The starting design was a 74-residue minibinder, modelled with its third helix lying against a DUF695 domain-containing protein from Chryseobacterium, and with its second helix and arginine-rich tail adding contacts.

Target sequence: MELRSDIEPDLKTAENRYPGILKLILDYTAHVDLSGDEDLSVYSQLESELHSITQKNVSQYSMEWWEEEGIEVLAFRIALPDPEKVENLSPEEIEEITFRIENPVIINKDWEEQTFEEQFSLYLDNYYRQFLALNKDK

Starting binder sequence: SLREQIRETKAFLEENGLQDHLDRFERIVAEGDANADPNGEFPSRDRTEIIRFILFIPRLAKSGDLQRPRRRRR

Backbone model:
């Protein structure tokens, strides 16, 4: 089932933001590797820059991406706009969203050959869960 | 098969001394096994987490970041 655009994750915005966010995190990691960050001033600047781009509080994300999901997924989760409230959410739309949470798309290509959407199709469940939490009780 | 990919990923992590990643992966797989049906099939959520981990490790290897030390200890 196709979903209306105000339900779908805004992957265009995520894709536009992604390279800059990826660079900021990598530069932060390189700085900390070289010099440390005992007073957290480098982290505070990263947090401010990411907030300026996304309007998100990024303190919920661990910057130790090699121990989590990797740099690519971290940058994607930060880049993706949060879901918003919609009007007239139907039971059929809820069923489709639930289906997508339970049946993520798995792409049989090398990462380098995948489009942005394909690369992150496996990681949309959190977005849809957040969407349902925001909208389903209405 | 996913079970073959699990075995291969565990072997890779063991072979490279990546104990923290191996411990995390084994916990994810163990939870999936506890929830599996009688045929050994994982529920969708557990299967997805396992697949994400299987895909994550080669990306980390390709970037040269497998051996990064854990910075948080507490």
């Amino acid at each position: 089932m196709e979903l209306r655009s105000d339900i779908e994750p805004d992957l265009k915005t995520a894709e536009n933001r992604y390279p800059g966010i990826l660079k900021l995190i990598l530069d932060y990691t390189a700085h900390v590797d070289l010099s440390g960050d005992e007073d957290l001033s480098v982290y505070s600047q990263l947090e401010s820059e990411l907030h300026s781009i996304t309007q998100k509080n990024v303190s919920q994300y661990s910057m130790e991406w090699w121990e989590e999901e990797g740099i690519e997924v971290l940058a994607f989760r930060i880049a993706l706009p949060d879901p918003e409230k919609v009007e007239n959410l139907s039971p059929e739309e809820i069923e489709e969203i639930t289906f997508r949470i339970e049946n993520p798309v798995i792409i049989n290509k090398d990462w380098e050959e995948q489009t942005f959407e394909e690369q992150f199709s496996l990681y949309l469940d959190n977005y849809y869960r957040q969407f349902l939490a925001l909208n389903k009780d209405k | 098969s996913l079970r073959e990919q699990i075995r291969e990923t565990k072997a890779f992590l063991e072979e490279n001394g990546l104990q923290d990643h191996l411990d995390r992966f084994e916990r994810i797989v163990a939870e999936g096994d506890a929830n599996a049906d009688p045929n050994g099939e994982f529920p969708s959520r557990d299967r997805t987490e396992i697949i994400r981990f299987i895909l994550f490790i080669p990306r980390l290897a390709k970037s040269g970041d497998l051996q990064r030390p854990r910075r948080r200890r507490r």

All structures here were computed, and every change in binding reflects a prediction model's assessment of the interface, with nothing measured.

Along helix 3, the binder's S44 and T48 rested on target E102 and P104, R45 lay near target R129, and R52 paired with target D125. Further on, F56 and L60 covered the target's stretch from W65 to G70, while R59 and K62 formed salt bridges with target E72 and E112. From helix 2, H21 and R24 hydrogen-bonded to the target backbone at W66 to E68. In the tail, R68, P69 and R71 gathered around target W66.

Round 1 made the binder mutation R45->D, and the modelled interface improved. The arginine in helix 3 had held a positive charge close to target R129, whereas aspartate formed a salt bridge with it. Turning a repulsion into an attraction probably accounted for the gain, and this design became the baseline.

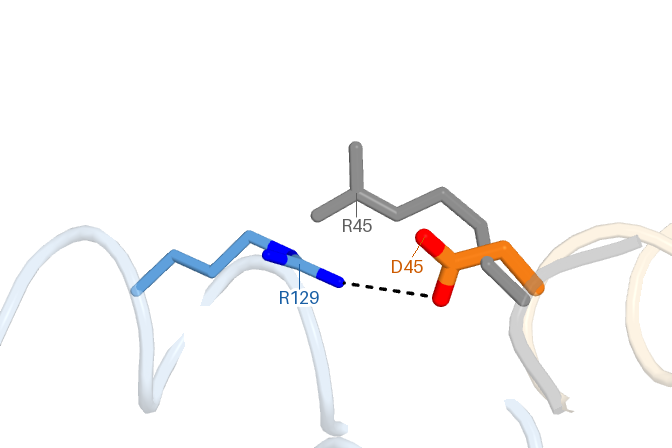
R45->D beside target R129, with the old side chain in gray, the new one in orange and the target in blue. The close-ups each come from a single predicted structure, whose polar contacts are dashed; the discussion ignores those that don't recur across predictions.

Round 2 tried R47->S, and predicted affinity was much lower. In helix 3, R47 had only grazed target I106, and serine made no lasting contact. So faint a contact hardly explained the drop, though the positive charge may have helped near a largely acidic target. The baseline kept R47.

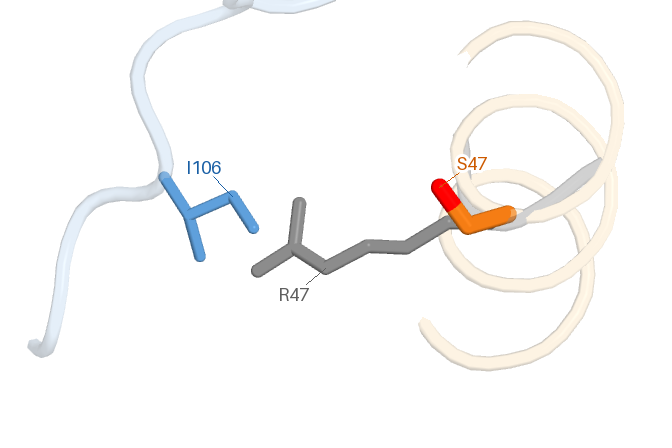
R47->S, shown with target I106.

In round 3, R47->V also sharply reduced predicted binding. Valine, like serine, found no stable partner, although a hydrophobic side chain might have seemed a match for target I106. Together the two rounds suggested that arginine's reach or charge mattered here.

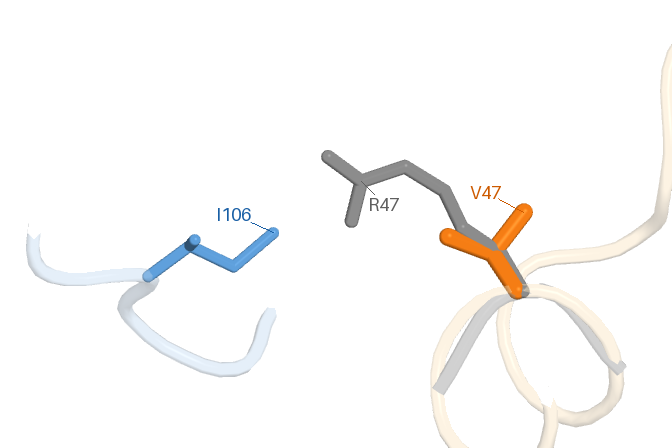
R47->V, shown with target I106.

With R59->K in round 4, the modelled interface deteriorated badly. From helix 3, R59 had hydrogen-bonded to the backbone of target E69, paired with target E72 and leaned on target W111. Lysine retained only the tryptophan contact. Positive charge alone was apparently not enough, perhaps because arginine's longer, forked end can donate hydrogen bonds in several directions at once.

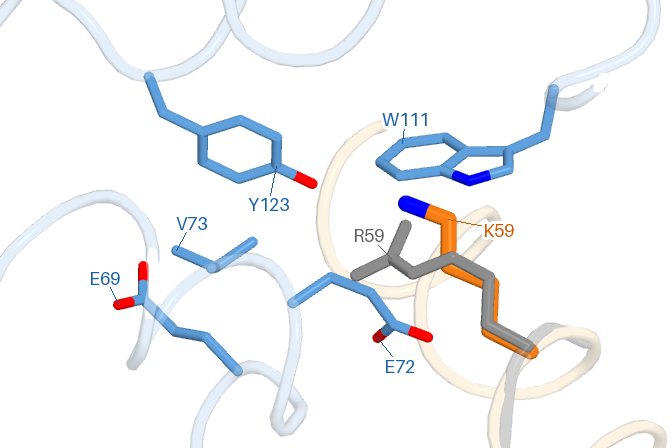
R59->K among target E69, E72, V73, W111 and Y123.

Round 5 tested R59->I, which gave far lower predicted affinity than the baseline. The isoleucine could not be placed reliably, so its contacts were uncertain. It has neither the charge nor the donor groups behind arginine's bonds to target E69 and E72, a plausible reason for the loss. R59 stayed.

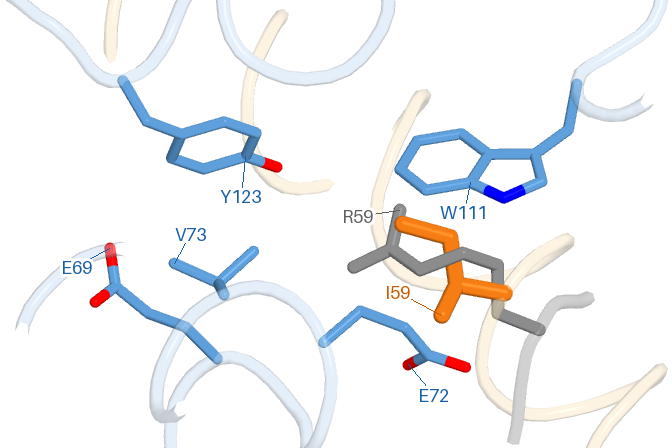
R59->I among target E69, E72, V73, W111 and Y123.

Round 6 introduced D20->E in helix 2, and predicted binding was reduced. Neither acid touched the target consistently, so the contacts offered no explanation. The hydrogen bond from binder H21 to target W66, seen at the start but not in the baseline, returned here, as it did in several other discarded variants.

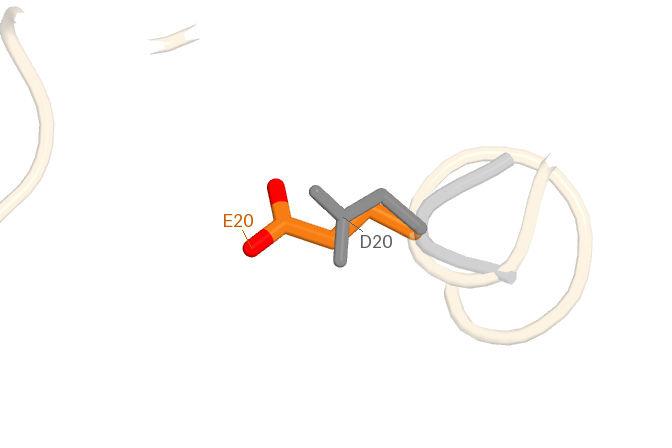
D20->E, with no target residue near enough to draw.

The mutation in round 7 was L60->I, and the modelled interface deteriorated greatly. Both isomers sat against target W65 and W66, so no lost partner accounted for it. Isoleucine branches closer to the backbone, and it may have fitted the tryptophan rings, or helix 3 itself, less comfortably than leucine.

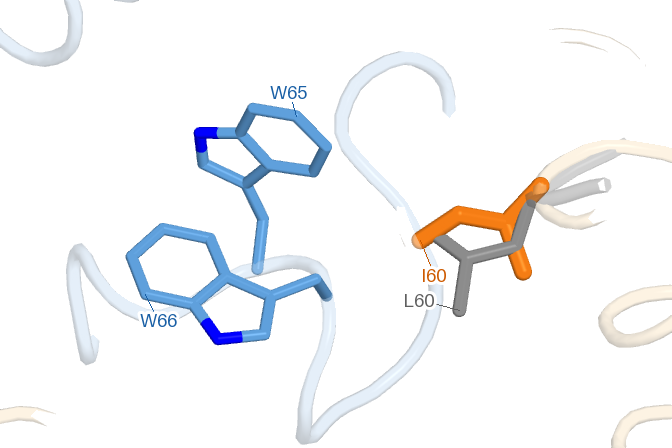
L60->I against target W65 and W66.

Round 8 moved to the tail with R70->K, and predicted affinity was lower. Arginine had lain against target E67 without forming a salt bridge, and lysine did the same. With charge and partner preserved, the cause was unclear, although lysine lacks arginine's flat end as a packing surface. The mutation was dropped.

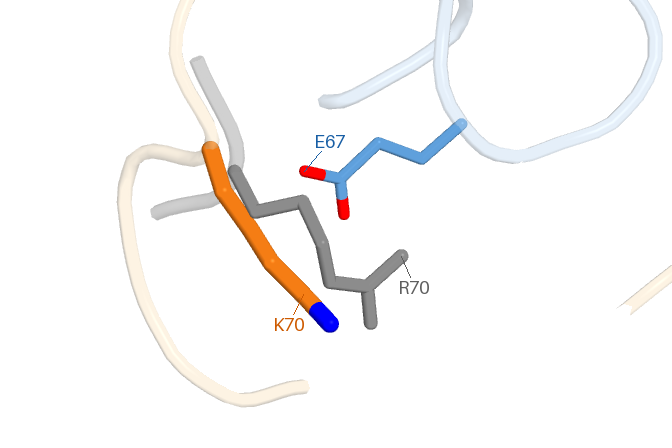
R70->K next to target E67.

F56->H, in round 9, strongly reduced predicted binding. The phenyl ring on helix 3 had covered target W66, E68, E69 and G70. Histidine hydrogen-bonded to the backbone of target W66, E68 and E69, but packed only against E69. Binder R59 also lost its hydrogen bond to target E69 and its salt bridge with target E72. The new polar bonds seemed poor compensation for reduced packing and a disturbed neighbour.

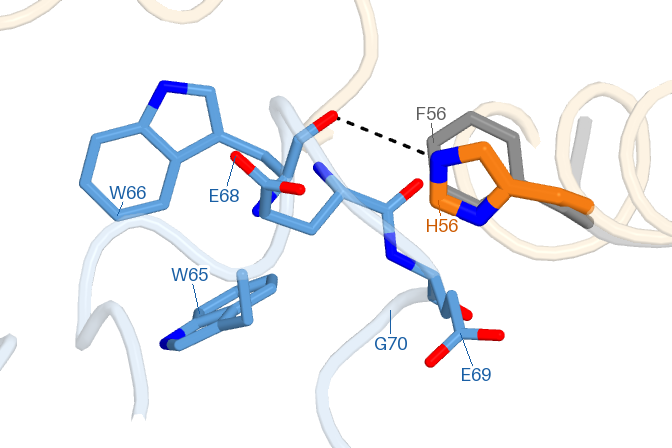
F56->H with target W65, W66, E68, E69 and G70.

In round 10 the tail received R72->F, and the modelled interface deteriorated. Old and new side chains alike merely brushed target E64, leaving the result unexplained by contacts. The ring found no new packing in exchange for the charge removed.

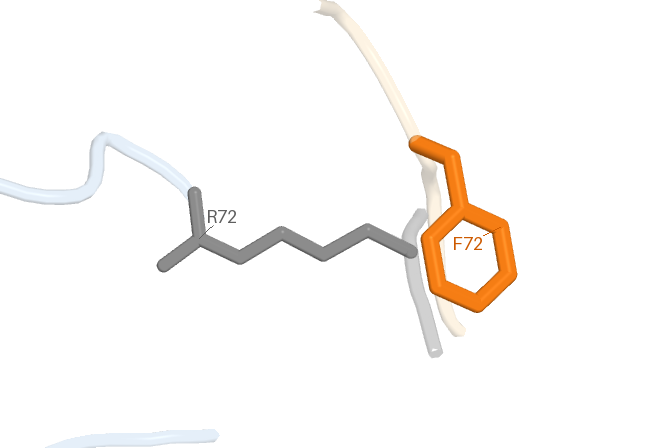
R72->F, with the old binder laid onto the new pose and no target residue close enough to draw.

Round 11 made R71->L, and predicted affinity fell steeply. In the baseline, this tail arginine had packed against target V32, E64 and W66, formed a salt bridge with target D33, and hydrogen-bonded through its own backbone to target E67. Leucine kept only the packing on E64 and W66. The loss of the polar bonds and the V32 contact likely loosened the tail's hold.

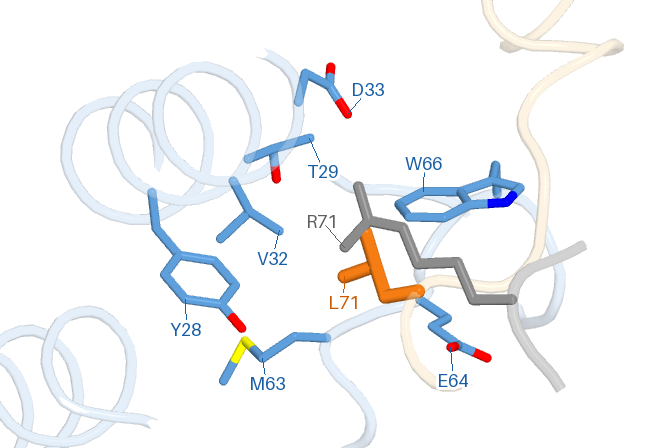
R71->L amid target residues including V32, D33, E64 and W66.

Round 12 tried D45->L, which reduced predicted binding. The salt bridge with target R129 gave way to glancing contacts with target I101, E102 and R129. Since aspartate outperformed both arginine and leucine, the position seemed to reward an opposite charge beyond simple relief from repulsion. The baseline retained D45.

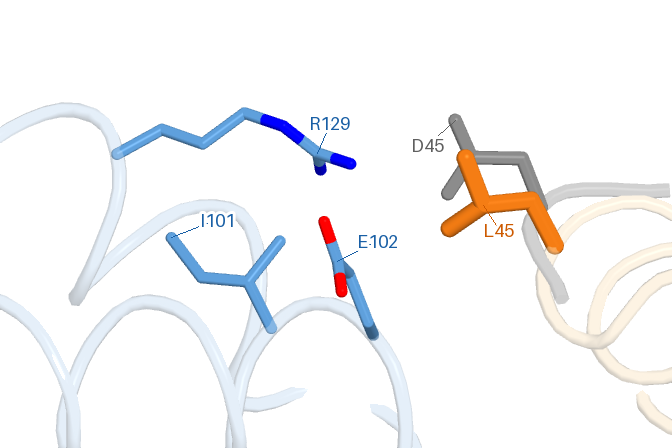
D45->L near target I101, E102 and R129.

After K62->Q in round 13, predicted affinity was lower. The lysine in helix 3 had formed a salt bridge with target E112, and glutamine replaced it with a hydrogen bond. A neutral donor reached the same partner but presumably could not match the attraction between charges.

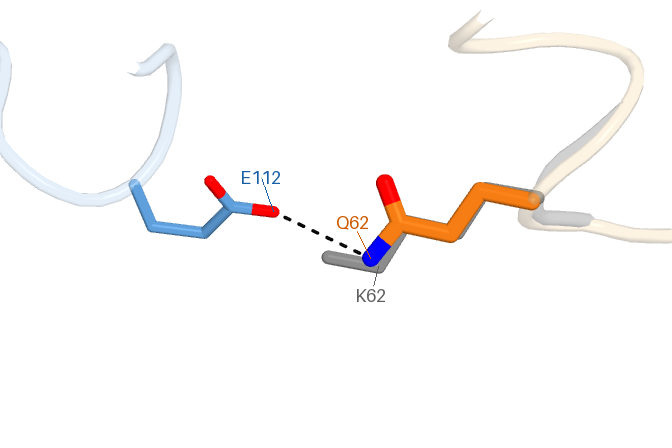
K62->Q beside target E112.

Round 14 tested K62->H, and the modelled interface deteriorated relative to the baseline. Histidine, shorter and mostly uncharged at neutral pH, lost the pairing with target E112 and made no persistent contact. Both substitutions pointed to a need for a long, positive side chain, and K62 remained.

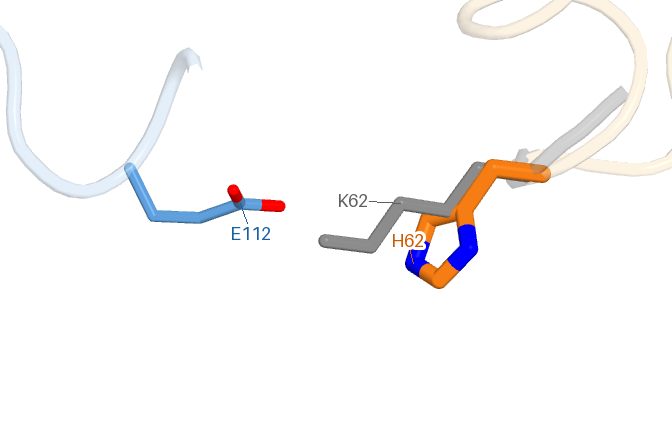
K62->H beside target E112.

Round 15 made R52->K, and predicted affinity was higher. In helix 3, lysine preserved the salt bridge with target D125 and the packing on target L122 and Y123, and it still lay near the like charge of target R77. It gave up arginine's hydrogen bond to the L122 backbone. Elsewhere, binder R59 gained a hydrogen bond to target Y123, binder S44 lost its bond to target E102, and binder E49 came near the like charge of target D125. These mixed changes gave no single explanation, though the smaller side chain may have let the helix settle more favourably. K52 joined D45 in the baseline.

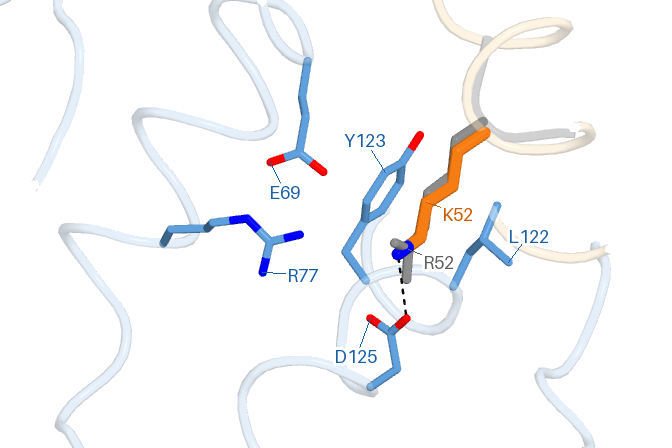
R52->K among target E69, R77, L122, Y123 and D125.

With R70->F in round 16, predicted binding was improved. Phenylalanine lay against target E67 as arginine had, and binder F56 regained packing on target W66. Given lysine's poorer showing, this tail position may have valued a flat surface, which arginine and phenylalanine share, more than a positive charge. The mutation was kept.

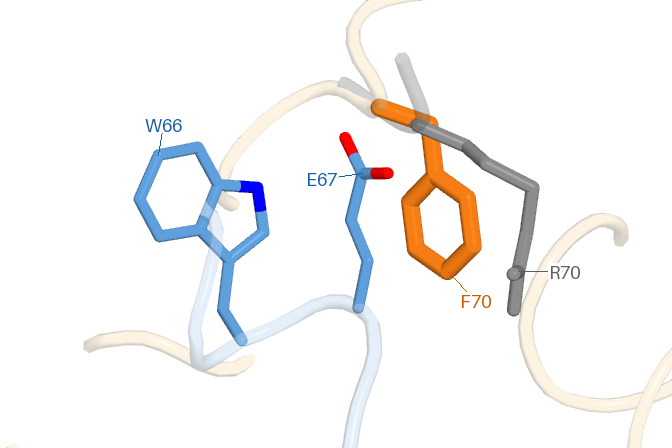
R70->F with target W66 and E67.

The best design was therefore R45->D/R52->K/R70->F. Its interface was modelled with confidence, and its predicted affinity was much higher than that of the starting design.

Final binder sequence: SLREQIRETKAFLEENGLQDHLDRFERIVAEGDANADPNGEFPSDDRTEIIKFILFIPRLAKSGDLQRPFRRRR

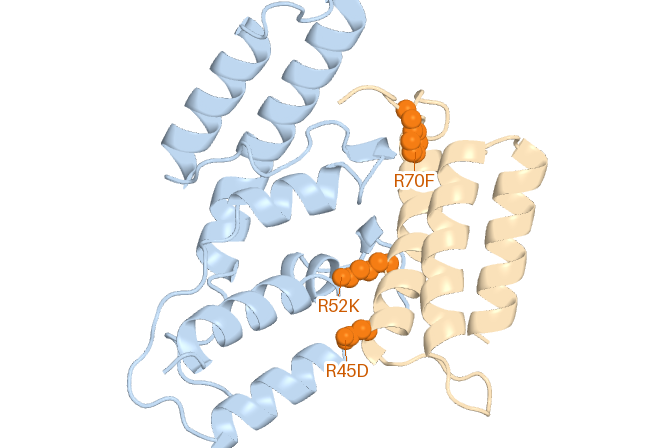
The whole final complex, with the target in pale blue, the binder in pale orange and the side chains that differ from the start as orange spheres.

Overall, the predictions favored a helix with charges matched to the target site by site: an acid at binder position 45 facing target R129, and lysines at 52 and 62 facing target D125 and E112. At its centre they favored phenylalanine at 56 and leucine at 60 over the target's W65 to G70 stretch, with arginine at 59 linking target E69, E72 and W111. In the tail they favored arginine at 71 and an aromatic ring at 70. Arginine was also preferred at binder position 47, where it hydrogen-bonded to the backbone of target E102 in the final model.

The changes to avoid, by the same predictions, were a polar ring at binder position 56, isoleucine at 60, neutral residues in place of the salt bridges, and shorter side chains at 47, 59 or 71. Even binder D20 and R72, with little or no target contact, were better left alone than replaced as tried. Arginine and lysine were not interchangeable: the same swap raised predicted affinity at 52, lowered it at 70 and lowered it greatly at 59.